# Single edits to a minibinder against a MaoC family dehydratase

The target was a bacterial MaoC family dehydratase: MTTVPLARLRDLTGTELGPTGWQEVGQDRIDAFADATGDHQWIHTDPGRAASGPFGGTVAHGYLTLSLVAAFMQELLRVDGANVRINYGLGKVRFPAALRAGSRVRARLVVRDVDERPDGTVQATYAVTVEADGSAKPVCVAEAISRYAE

The starting design was a 70-residue minibinder: GPPTAEEIEKMQLDFLSEEYGIDAAEADPWDDEVVDAYWLLWELIMEGNDYYDTDLEAFEYAKKKYKELR

This is the structural model for those sequences.
């Protein structure tokens, strides 16, 4: 955990934080995400068919993997003096590798940009990389955008 | 026995590295061209799964189609 006052957040630009601890993404979580979103494509929910597929088994939805980013960011960085923190949105998001069911994931982030706005708010863009144990490439790369105010 | 998930990934990365003349495993994960190439290969393997019962046959189908599209 890195803690920084809001006034000093800009000083972290270019700094890499992490990794987080490992977290397992099992088939039960993938099935629950499928039920919540309605996306039951066989590559996520049918282990028998997926065993012959491009990943050798079922994989998490890309959006499931992306959904973990907020919790990973909270593990890595705390901004003191920000009474308002908004999950403002995302920039570029890519899924360079699929996340196999039963794999462990962890994340790192780089503070890519900090924009101190005329209205006194601060917008930070974080480049988040989610890796899976046993994967040669990250399972998600995402620009996460937070806005802060006192 | 059947290939592990790591062996499957290596086969796919080796194919893409040969096709692009680069090290696909070390390519920038933010690079659209490389990510697009990997997803096209995966889509073609899933298409091959509709025609063939084995992952090796589906992969051979996908490689052939990939080269035709490229």

All structures and changes in binding came from computation, and none was measured.

In binder helix 1, A5 rested against target R100, while E9 and Q12 hydrogen-bonded to the target backbone at A136 and P54. The following loop ran past target K137 and set binder P29 and W30 against the surface around target V141. Helix 2 stretched from binder D32, paired with target K92 and R94, to binder D50, paired with target R49, and covered target P54 in between. In helix 3, binder D55 met target S52.

Each candidate was compared with the baseline, the best design up to that point.

## 1. E6A

With E6A in helix 1, predicted binding was essentially unchanged. The glutamate had only grazed target G134, and alanine found no lasting partner, although binder Y38 gained contact with target K137. The starting design remained the baseline.

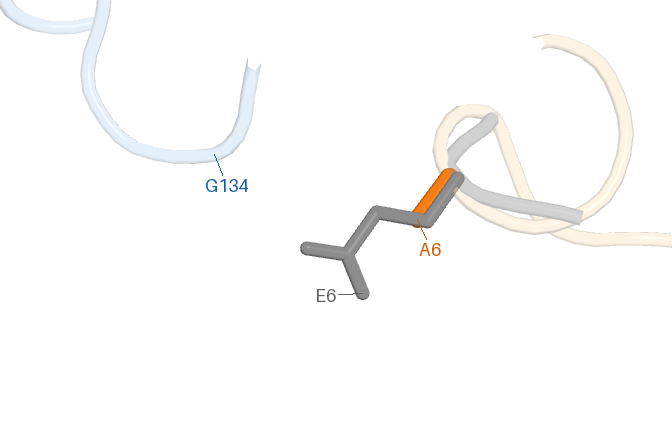
E6A beside target G134, with the old side chain in gray, the new one in orange and target residues in blue. Only one of the repeated predictions is pictured each time, with dashes for its possible hydrogen bonds; some don't hold up in repeat predictions, and the text doesn't count them.

## 2. I8Q

The helix 1 edit I8Q was predicted to diminish binding. Isoleucine had lightly touched target P54 and G56, whereas the glutamine candidate could not be placed reliably. A polar amide may suit this largely nonpolar loop poorly. I8 was kept.

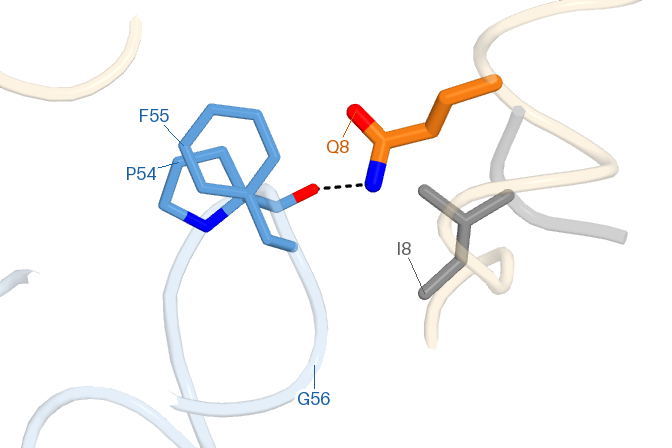
I8Q near target P54, F55 and G56.

## 3. A27P

Predicted affinity was lower with the loop edit A27P. The alanine backbone had hydrogen-bonded to target K137, and with proline the binding geometry became uncertain. Proline restricts the backbone and may have disfavored the shape that bond required. The edit was dropped.

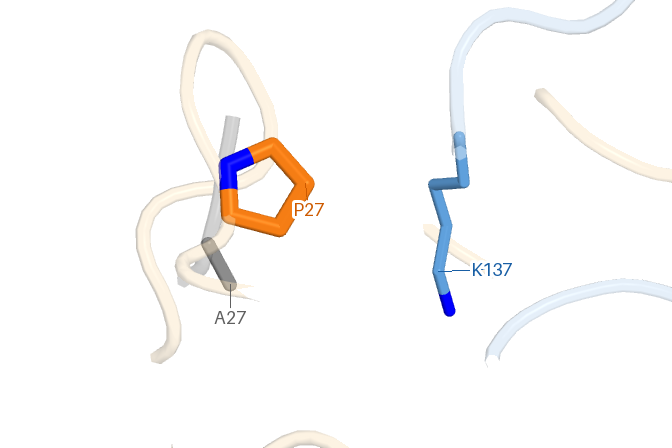
A27P beside target K137.

## 4. A5G

The modelled interface improved with A5G in helix 1. Alanine had leaned on target R100, while glycine only brushed it and target F55. However, binder E9 gained a salt bridge to R100, and binder E6 settled against target G134. Removing the methyl group may have made room for the charge pair. This candidate became the baseline.

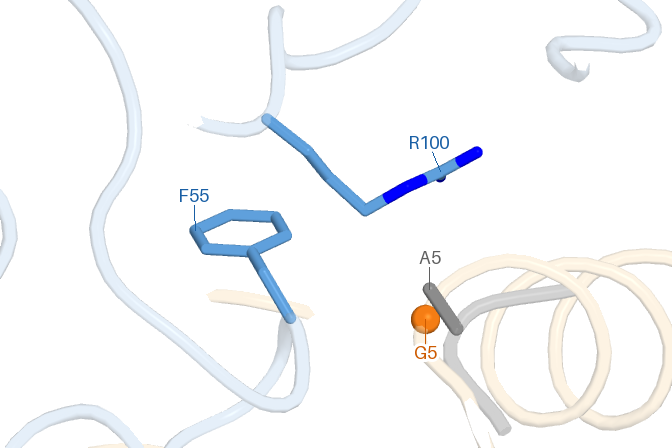
A5G with target F55 and R100.

## 5. W30Y

W30Y, in the loop, reduced predicted binding. Tryptophan had lain across target K92, A127, V141, A142 and E143, with its backbone hydrogen-bonded to K92. Tyrosine gave no dependable placement, perhaps because its smaller ring could not cover these strands. W30 stayed.

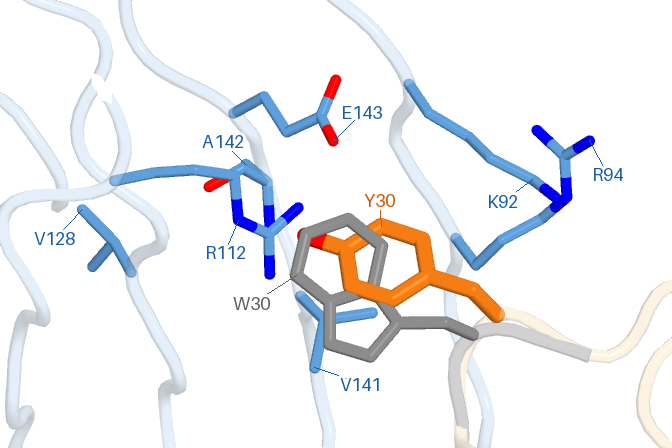
W30Y among target K92, R94, V141, A142 and E143.

## 6. E9R

Predicted affinity was far lower after E9R in helix 1. Glutamate had formed a salt bridge with target R100 and hydrogen bonds with target S135 and the A136 backbone. The arginine candidate had no well-defined position, plausibly because it gave up this network and brought like charges together. It was set aside.

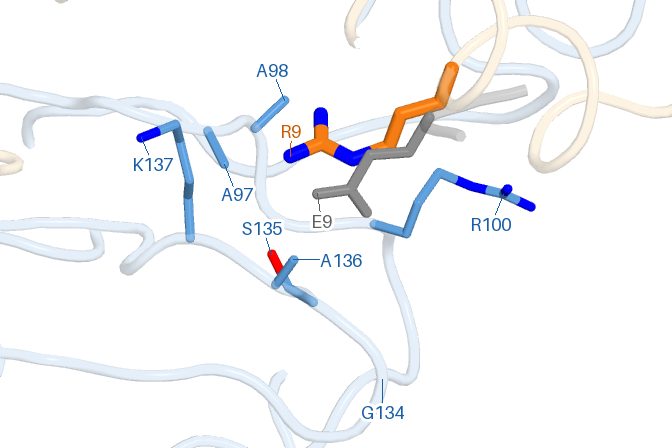
E9R facing target R100, S135 and A136.

## 7. A25P

The modelled interface deteriorated with the loop edit A25P. Alanine had skimmed target A136 and K137, and proline held no stable contact. Binder A24 also lost its backbone bond to K137, while binder E6 and W30 parted from target G134 and A127, respectively. This suggested a distorted loop, and the baseline stood.

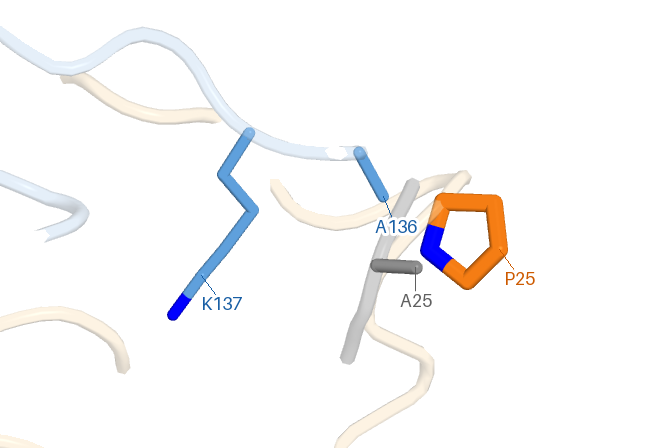
A25P next to target A136 and K137.

## 8. G5Y

G5Y in helix 1 was predicted to diminish binding sharply. Glycine had sat just within reach of target F55 and R100, and tyrosine left the complex poorly defined. Since alanine had also trailed glycine, limited space was a likely cause. G5 was retained.

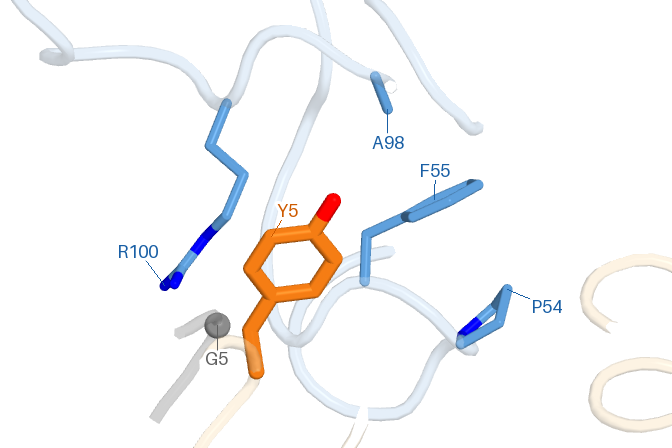
G5Y with target P54, F55, A98 and R100.

## 9. L13Y

Predicted binding was greatly reduced by L13Y in helix 1. Leucine had made only glancing contact with target A136 and K137, and the tyrosine candidate could not be positioned with confidence. Such light contacts did not explain so large a loss, though crowding was possible. L13 stayed.

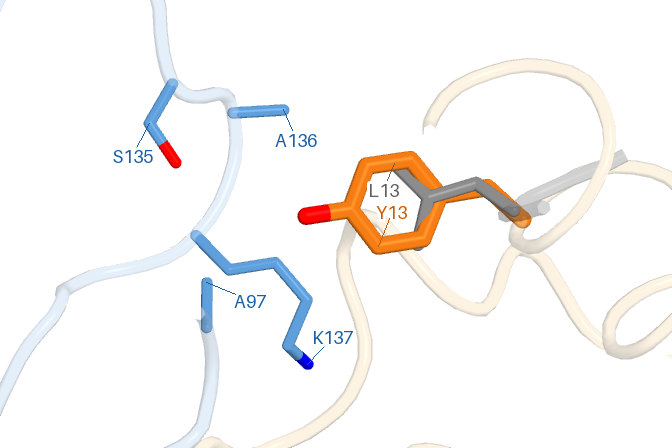
L13Y near target A97, S135, A136 and K137.

## 10. P29D

With P29D in the loop, the modelled interface deteriorated severely. Proline had nestled against target P96, P138 and V141, while aspartate yielded no trustworthy arrangement. A charge probably suited this nonpolar patch badly, and the loop may also have lost rigidity. The edit was discarded.

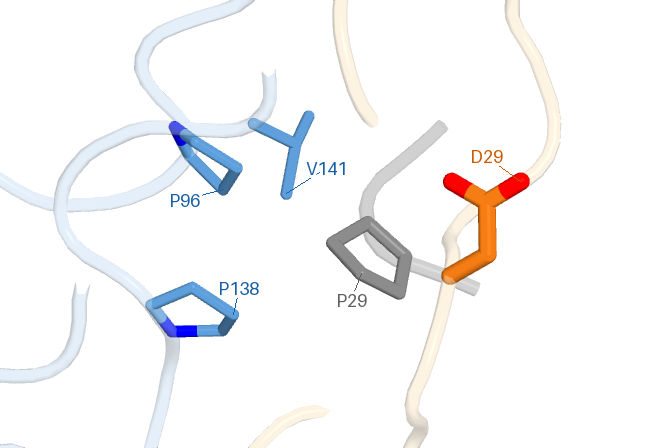
P29D, laid onto the earlier design's pose, with target P96, P138 and V141.

## 11. D32E

D32E in helix 2 lowered predicted affinity. Aspartate had formed salt bridges with target K92 and R94, but glutamate paired only with R94. The charge was the same, so the extra methylene probably carried the carboxylate out of position for K92. D32 was kept.

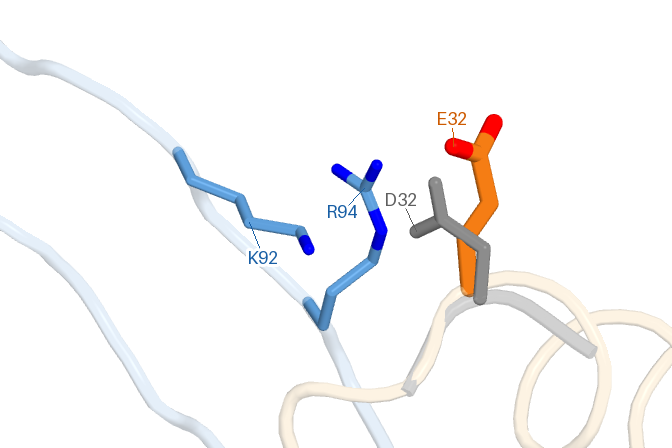
D32E opposite target K92 and R94.

## 12. A25L

The loop edit A25L was predicted to diminish binding strongly. Alanine had sat at the edge of target A136 and K137, and with leucine no reliable complex emerged. Together with the proline result, this suggested a need for a small residue that leaves the backbone unconstrained. A25 remained.

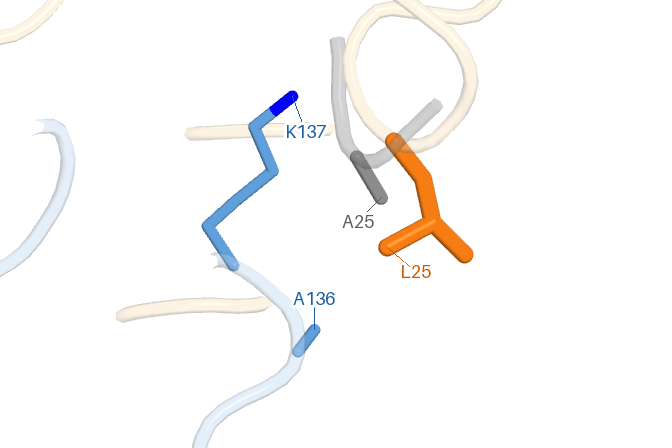
A25L beside target A136 and K137.

## 13. W30F

Predicted affinity was much lower with W30F in the loop. Tryptophan's broad contact with target K92, A127 and V141 through E143 gave way to an uncertain placement. Neither phenylalanine nor tyrosine had matched it, which pointed to the size and shape of the indole ring. The baseline held.

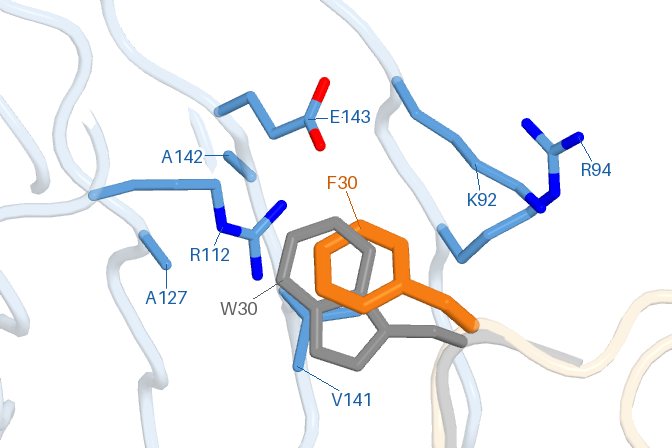
W30F among target K92, A127, V141, A142 and E143.

## 14. D55F

D55F in helix 3 was predicted to boost binding. Like aspartate, phenylalanine rested on target S52, and binder D53 gained a backbone hydrogen bond to that serine. Binder E6, A24 and V35 lost their respective contacts with target G134, K137 and P96. An uncharged ring may have been easier to bury than a carboxylate, outweighing those losses. The baseline now carried A5G+D55F.

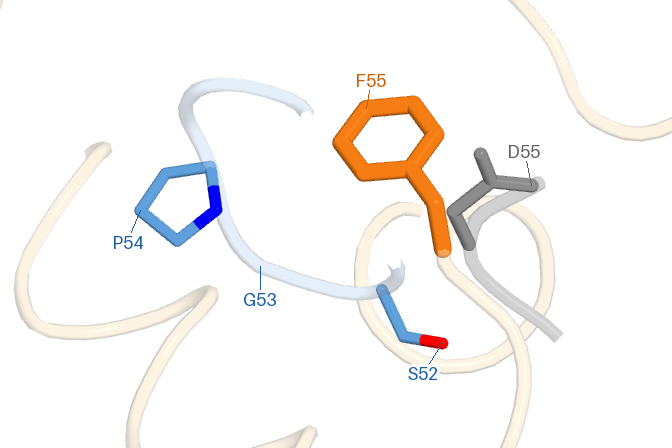
D55F alongside target S52, G53 and P54.

## 15. I8T

Predicted binding was reduced with I8T in helix 1. Isoleucine had brushed the target loop from G53 to G56, and threonine hydrogen-bonded to its backbone at P54. Binder V35 regained target P96, and binder F55 reached target P54, but binder W42 lost contact with that residue. The new bond may not have repaid the cost of burying a hydroxyl. The edit was dropped.

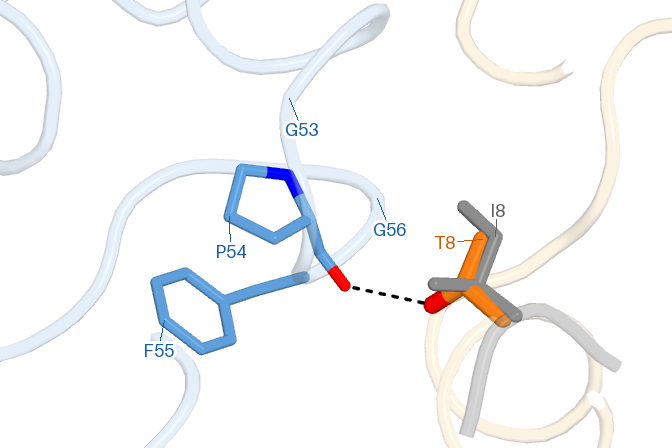
I8T against target G53, P54, F55 and G56.

## 16. I8M

I8M in helix 1 gave lower predicted affinity. Methionine settled on target G56, in a loop that isoleucine had touched only lightly, so the contacts did not explain the decline. With glutamine and threonine also behind, the position seemed to prefer a branched, nonpolar side chain. I8 stayed.

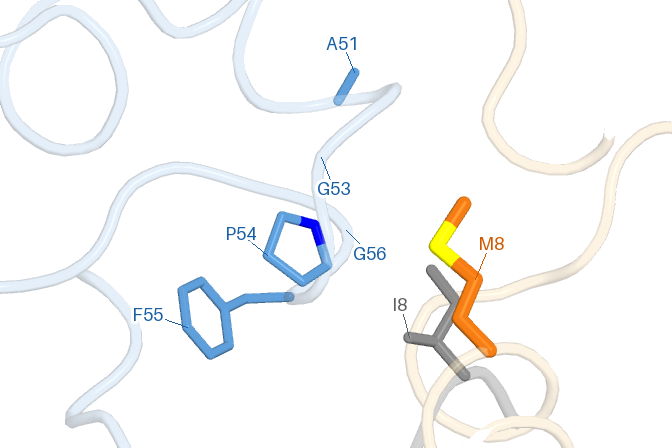
I8M near target A51 and G53 through G56.

## 17. W42V

The modelled interface improved greatly with W42V in binder helix 2. Tryptophan had contacted target P54, F55 and A97, and valine kept P54 and F55. In helix 1, binder E6 regained target G134, and binder E9 pressed against target S135 and A136. The smaller side chain may have let the binder sit closer. This edit joined the baseline.

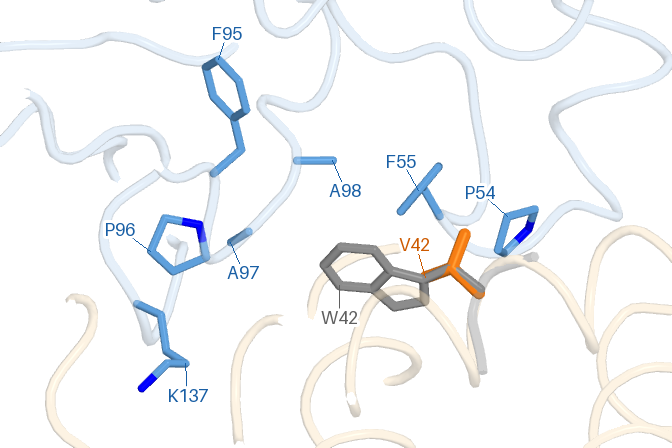
Binder W42V with target P54, F55, P96 and A97.

## 18. E9L

E9L in helix 1 reduced predicted binding steeply. Leucine kept none of glutamate's contacts with target R100, S135 and A136. Binder G5 also lost a backbone hydrogen bond to R100, and binder E6 left target G134. As with arginine, the missing carboxylate was the likely cause. E9 was retained.

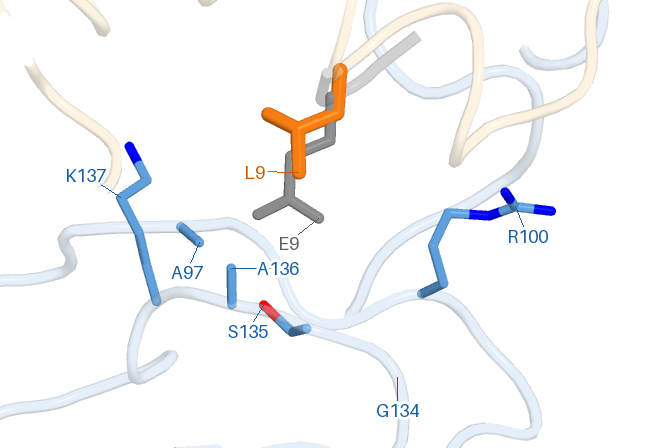
E9L facing target R100, G134, S135 and A136.

## The best design and what the target wants

The best design carried A5G+W42V+D55F, with a confidently modelled interface and far higher predicted affinity than the start.

Its sequence was: GPPTGEEIEKMQLDFLSEEYGIDAAEADPWDDEVVDAYWLLVELIMEGNDYYDTFLEAFEYAKKKYKELR

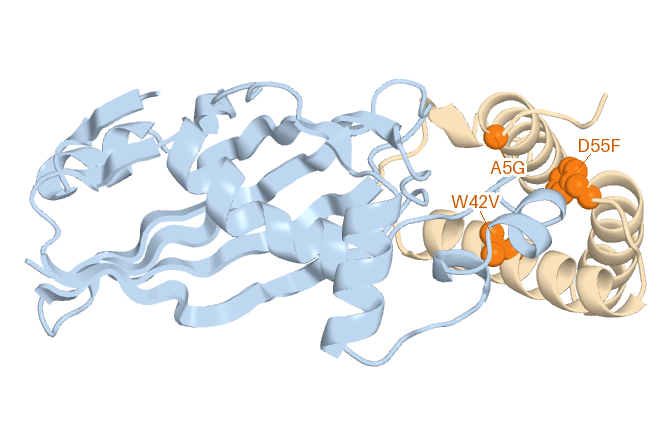
The final complex, with the target in pale blue, the binder in pale orange and side chains that differ from the start as orange spheres.

In binder helix 1, the predictions favored glycine at 5 and glutamate at 9, which engaged target R100, S135 and A136. Isoleucine at 8 and leucine at 13 outranked the replacements tried. In the loop, they favored alanines at 25 and 27 beside target K137, proline at 29 on the nonpolar patch, and tryptophan at 30 across the target strands.

Further along the binder, they favored aspartate at 32 for target K92 and R94, compact valine at 42 against target P54 and F55, and phenylalanine at 55, which lay on target P54 in the final model. Binder W39, I45, M46, N49 and D50 also lined the interface but were never varied.

The predictions argued against bulk at binder positions 5, 13, 25 and 42, proline at 25 or 27, aspartate at 29, smaller rings at 30, a longer acid at 32, and loss of the negative charge at 9.